A tyrosine on a helix, flanked by polar side chains and a patch of aromatic and aliphatic residues, marks the site on the target, an HTH iclR-type domain-containing protein from Chloroflexota. The binder is an antibody Fv. All structures and binding effects here are computed, not measured.

Target: MARKHRLQRLEKIYQAVVDHPGEHPGRLAQLLGEPRSQITRTLPALEEHGYLLSEDEKGRLWPFEKKSR

Starting design: VH: QVQLQQSDAELVKPGASVKISCKASGYTDRIIFIHWVKQKPEQGLEWIGYIGILLGTTKYNEKFKGKATLTADKSSSTAYMQLNSLTSEDSAVYFCKMEGGPYWGQGTTLTVSS VL: DIVMTQSQKFMSTSLGNRVSVTCKASQNVHFLVAWFQQKPGQSPKTLIYSASNRHSGVPDRFTGSGSGTDFTLTINNVQSEDLAEYFCQQLFSAPHTFGGGTKLEIK

Numbering is sequential along each chain. Binder residues are marked heavy or light, and all others belong to the target.

The first step makes heavy R30L/E99Y and light F31S. Heavy Arg30 hydrogen-bonds to the His49 backbone, heavy Glu99 to Tyr14, and light Phe31 rests against Trp62 and Glu65. The variant scores below the starting design. Heavy Tyr99 meets Val18, Pro63 and Phe64 but leaves Tyr14, and the other new residues make no lasting contact, losses that probably outweigh the added packing.

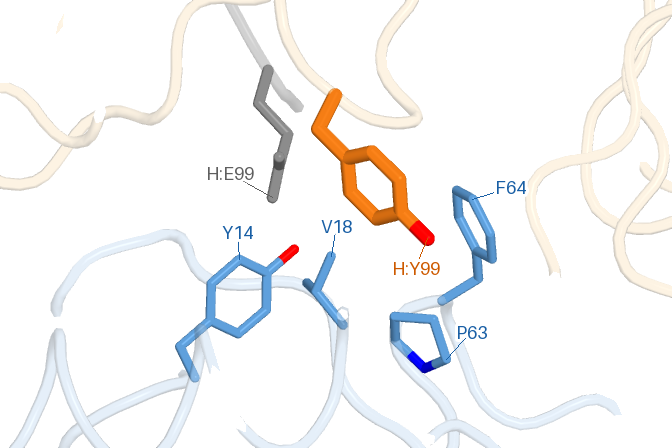
Heavy E99Y near Tyr14, Val18 and Phe64, with the old side chain gray, the new one orange and target residues blue. Here and below, any dashes link polar atoms that lie close in one sampled model; only those that persist from model to model count as bonds in the text.

Heavy F33Y/Y50G/G100P alters a ring lying on Glu11, Tyr14 and Gln15, a tyrosine bonded to Gln15 and Asp19, and a glycine grazing Leu52. Predicted binding is greatly reduced. No reliable pose emerges, so lost hydrogen bonds and a loop stiffened by proline are only possible causes.

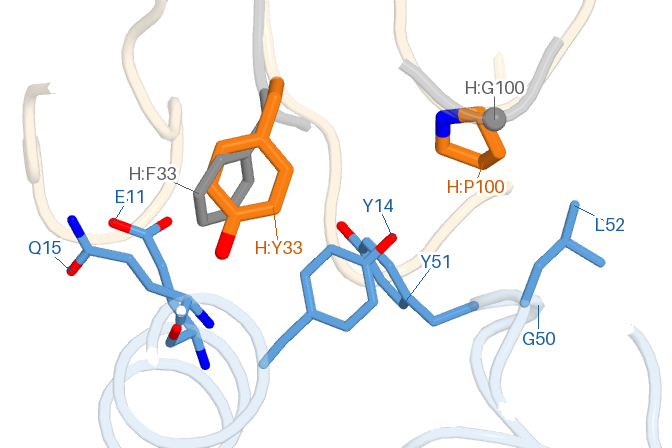
Heavy F33Y/G100P overlaid on the earlier pose, near Glu11, Tyr14, Gln15 and Leu52.

Heavy R30I/F33L again replaces the arginine at His49 and the ring on the helix. The pair is predicted to improve binding and becomes the running best. Heavy Ile30 has no stable partner, while heavy Leu33 keeps the ring's contacts. Heavy Tyr50 gains packing with Val18 and Asp19, and heavy Leu55 with Lys12, perhaps because a smaller neighbor lets them settle closer.

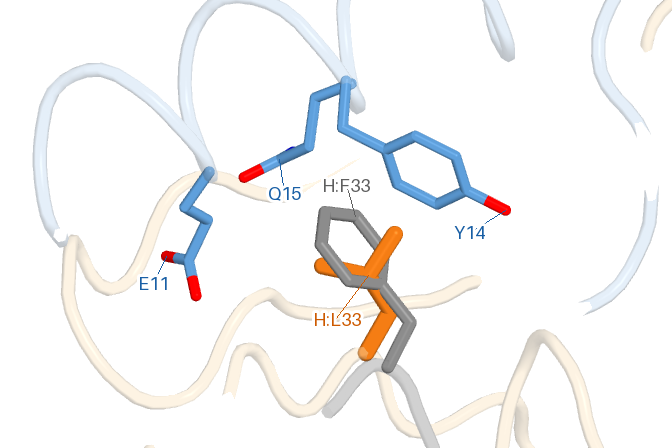
Heavy F33L beside Glu11, Tyr14 and Gln15.

Next come heavy L55F and light L32M/Y49R. Heavy Leu55 touches Gln8, Glu11 and Lys12; light Leu32 touches Pro21, Trp62 and Pro63; light Tyr49 touches Phe64 and Glu65. The combination is computed to be unfavorable. The light positions keep their partners, but heavy Phe55 loses Lys12 and heavy Leu54 loses Gln8, suggesting that the ring fits the helix less well.

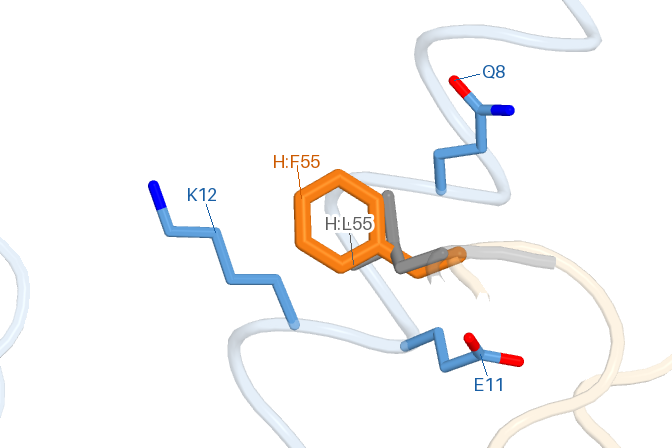
Heavy L55F beside Gln8, Glu11 and Lys12.

Heavy L33M/I53L changes the leucine on Glu11, Tyr14 and Gln15 and an isoleucine just reaching Glu11. Predicted binding is essentially unchanged, and neither replacement is kept. New hydrogen bonds, from the heavy Leu53 backbone to Glu11 and from heavy Glu99 to Tyr14, may offset packing lost at Glu11 and Val18.

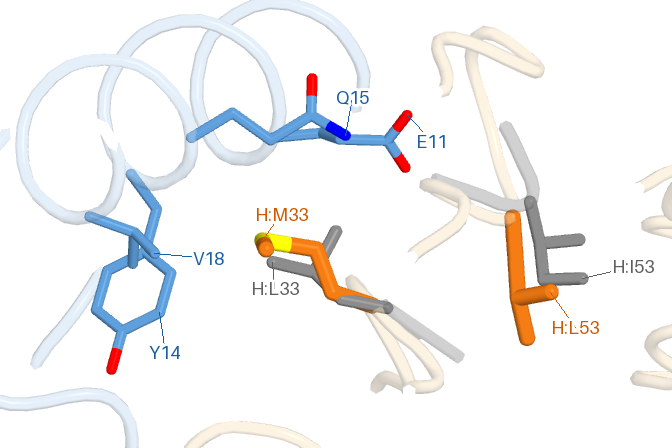
Heavy L33M/I53L with Glu11, Tyr14, Gln15 and Val18.

Light H30F/F31L exchanges two rings that lean on Trp62. The variant scores about level with the running best and is set aside. Light Phe30 retains Trp62 while light Leu31 disengages, so the latter contact seems dispensable here.

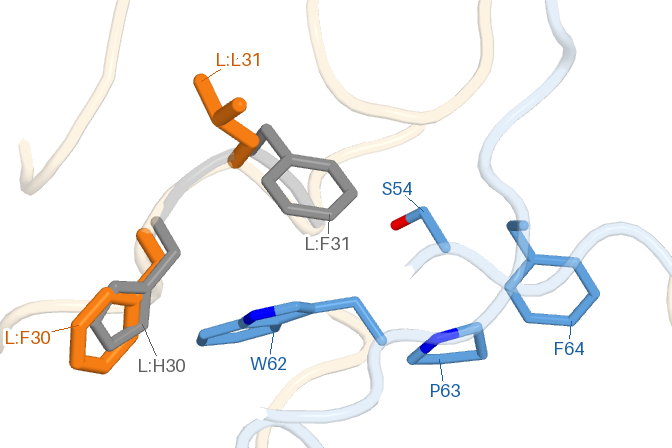
Light H30F/F31L around Trp62, Pro63 and Phe64.

The following step combines heavy E99Q/G100Q with light F92Y. Heavy Glu99 lies against Tyr14, heavy Gly100 shares a backbone hydrogen bond with Lys66, and light Phe92 covers Pro21 and Trp62. Predicted binding is improved, and all three are carried forward. Heavy Gln100 hydrogen-bonds to Tyr14 and the Gly50 and Leu52 backbone while lying along Tyr51 and Leu52. Heavy Gln99 adds Val18, and light Tyr92 keeps the same partners. The heavy Gln100 amide, both a donor and an acceptor, plausibly contributes, though it is not tested alone.

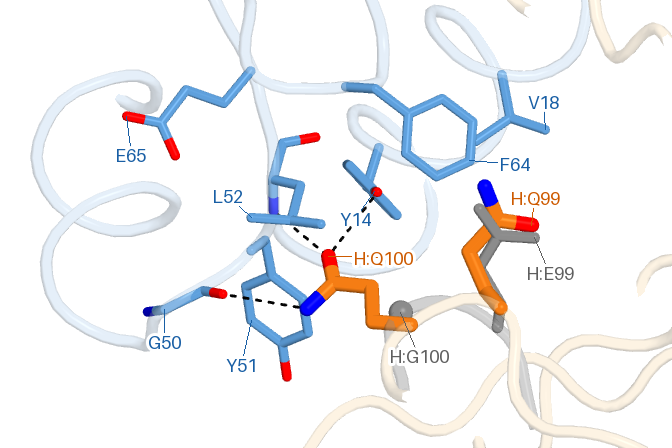
Heavy E99Q/G100Q among Tyr14, Val18, Gly50, Tyr51 and Leu52.

Heavy D29F/L33F puts rings in place of an aspartate touching Tyr51 and the leucine on the helix. This design scores below the running best. Heavy Phe29 shifts to Gly50. Heavy Phe33 keeps its partners, but nearby CDR-H2 loses contacts with Gln8, Glu11 and Asp19, consistent with bulk displacing that loop.

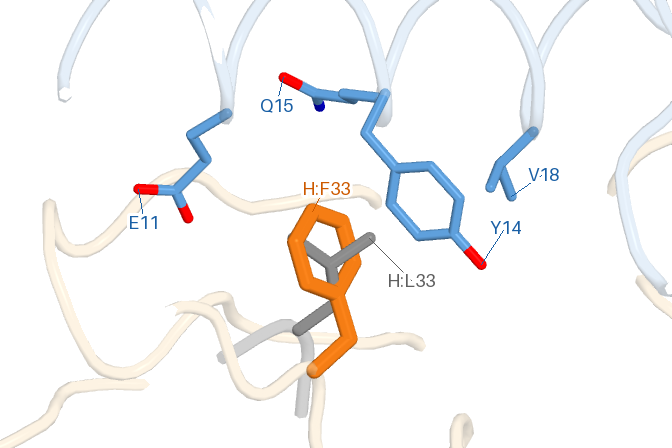
Heavy L33F against Glu11, Tyr14, Gln15 and Val18.

Heavy I32G then accompanies light H55Y/L91M. Heavy Ile32 skims Glu11, light His55 has no consistent contact, and light Leu91 sits on Phe64. The set is computed to be favorable and joins the running best. Light Met91 holds Phe64, light Tyr55 brushes it, and heavy Leu33 gains Val18, yet heavy Ile31 loses Leu10, Glu11 and Tyr51. Glycine may let CDR-H1 relax, but the contacts do not clearly explain the gain.

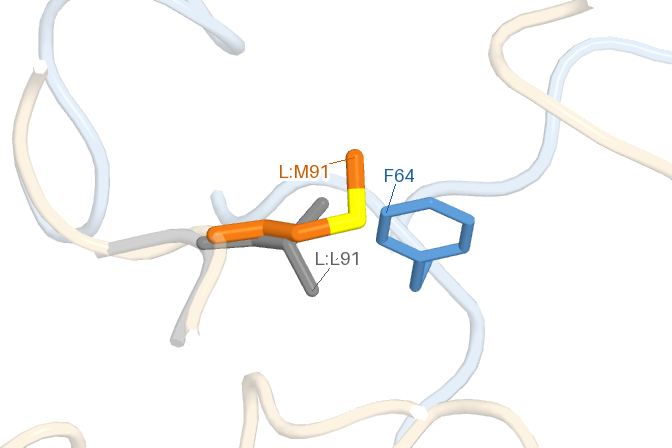
Light L91M next to Phe64.

Heavy G52R/L55E/Q99M replaces a glycine close to Glu11 and Gln15, the leucine on Gln8 and Lys12, and the glutamine on Tyr14, Val18 and Phe64. The result scores far below the running best. With no dependable pose, the cause is uncertain: arginine may crowd the helix, and glutamate may repel Glu11.

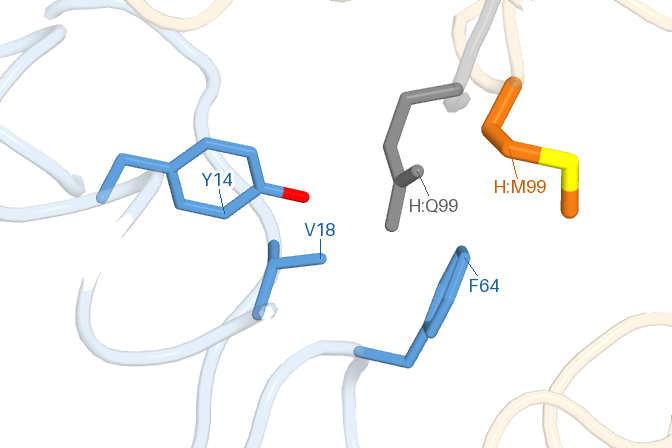
Heavy Q99M overlaid on the earlier pose, with Tyr14, Val18 and Phe64.

Heavy L55Y/Q100M with light L32Y changes that same leucine, the glutamine bonded to Tyr14, and the leucine spanning Pro21 and Trp62 to Phe64. These replacements are predicted to impair binding severely. The complex cannot be placed with confidence; methionine lacks the amide's hydrogen bonds, and either tyrosine may be too large.

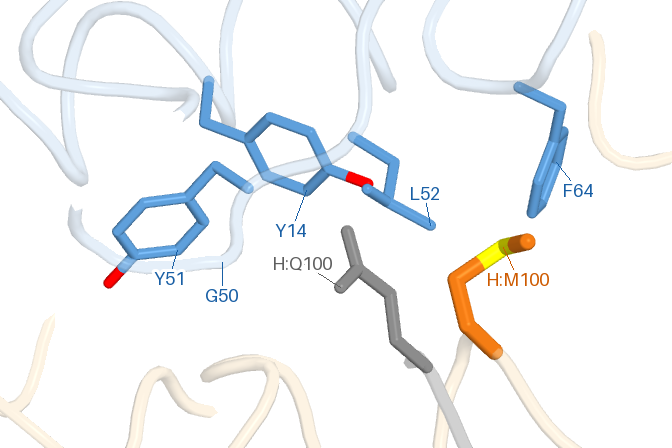
Heavy Q100M near Tyr14, Gly50, Tyr51 and Leu52.

Heavy Y50S/T57A shortens the tyrosine bonded to Gln15 and Asp19 and a threonine against Gln15. Predicted binding stays about the same, so the running best stands. Heavy Ser50 loses contact, while heavy Ala57 keeps a backbone bond to Gln15. The tyrosine's bonds may be worth little more than bonds to water.

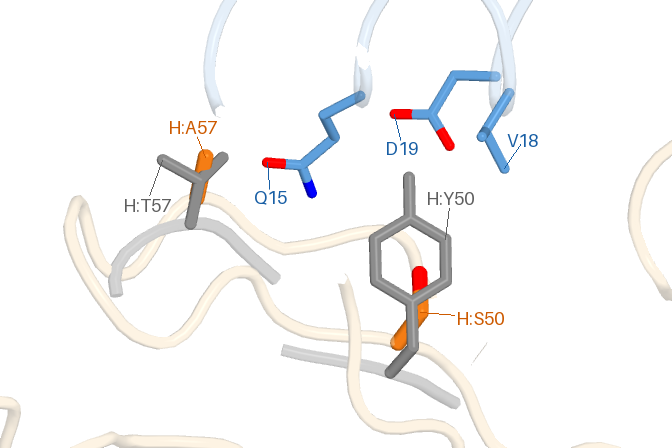
Heavy Y50S/T57A facing Gln15, Val18 and Asp19.

Heavy I53S and light N53G follow. The isoleucine bonds to Glu11 through its backbone, and the asparagine bonds to the Glu65 backbone and touches Lys67. The pair is computed to be roughly neutral and is not retained. Heavy Ser53 preserves the backbone bond, and light Gly53 only grazes Lys67, suggesting that this edge contributes little.

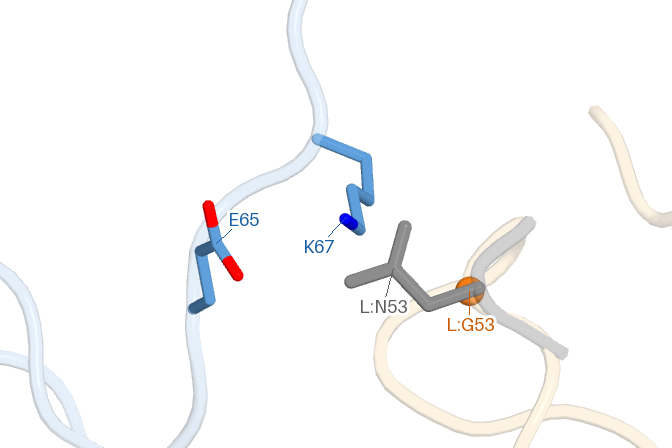
Light N53G beside Glu65 and Lys67.

Heavy L33F/Q100I replaces the leucine on Tyr14 and Val18 and the glutamine linking Tyr14 to Gly50 and Leu52. Predicted binding is sharply reduced. Heavy Ile100 still lies along Tyr51 and Leu52 but forms none of the hydrogen bonds, a likely cost. Heavy Phe33 touches more of the helix, yet its bulk may share the blame.

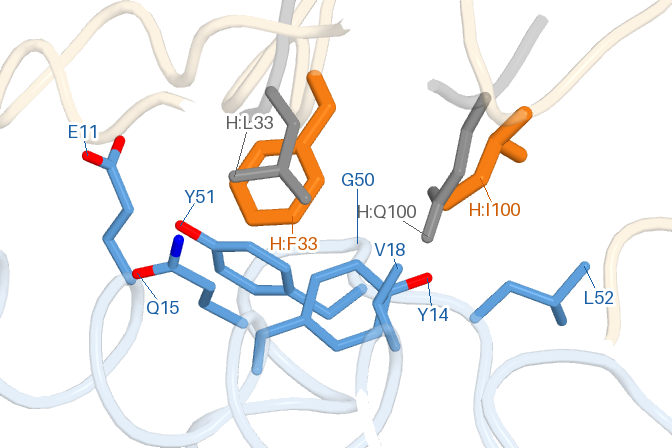
Heavy L33F/Q100I with Tyr14, Val18, Gly50, Tyr51 and Leu52.

Heavy D29I/G52R changes an aspartate salt-bridged to Arg3 and the glycine near Glu11 and Gln15. The pair is computed to be strongly unfavorable and yields no trustworthy pose. Both variants carrying heavy Arg52 behave this way, which hints at too little room, although neither isolates it.

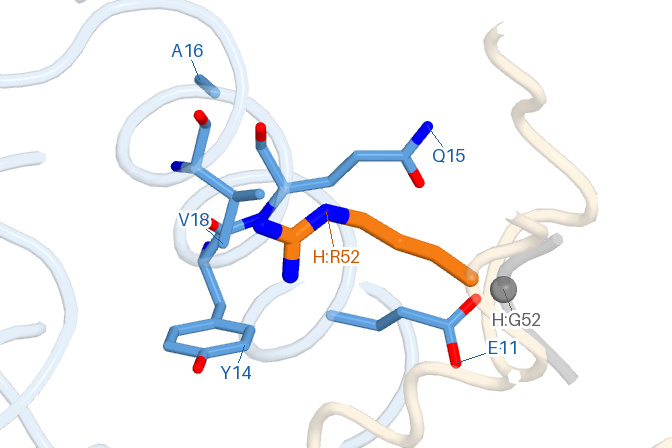
Heavy G52R overlaid on the earlier pose, near Glu11, Tyr14 and Gln15.

The best design overall carries heavy R30I/I32G/F33L/E99Q/G100Q and light H55Y/L91M/F92Y. It scores far above the start in predicted binding, with a confidently modelled interface.

Final design: VH: QVQLQQSDAELVKPGASVKISCKASGYTDIIGLIHWVKQKPEQGLEWIGYIGILLGTTKYNEKFKGKATLTADKSSSTAYMQLNSLTSEDSAVYFCKMQQGPYWGQGTTLTVSS VL: DIVMTQSQKFMSTSLGNRVSVTCKASQNVHFLVAWFQQKPGQSPKTLIYSASNRYSGVPDRFTGSGSGTDFTLTINNVQSEDLAEYFCQQMYSAPHTFGGGTKLEIK

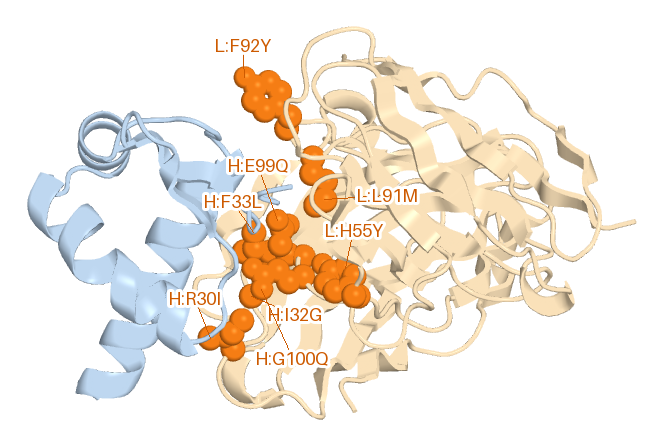
The final complex, with the target pale blue, the binder pale orange and side chains that differ from the start as orange spheres.

The predictions favor a binder that surrounds Tyr14, although every preference comes from grouped replacements. Glutamine at heavy 100 ties that tyrosine to the Gly50 and Leu52 backbone, while heavy Gln99 and a medium aliphatic residue at heavy 33 cover Tyr14 and Val18. Heavy Leu54 and Leu55 follow the helix, with the CDR-H2 backbone bonding to Glu11. Hydrophobic or aromatic side chains, here light Leu32, Met91 and Tyr92, cover Pro21, Trp62 and Phe64.

Heavy 50, 53 and 57 and light 30, 31 and 53 tolerate some change. The predictions argue against hydrophobic replacements for heavy Gln100, aromatic rings at heavy 33 or 55, and arginine in place of heavy Gly52.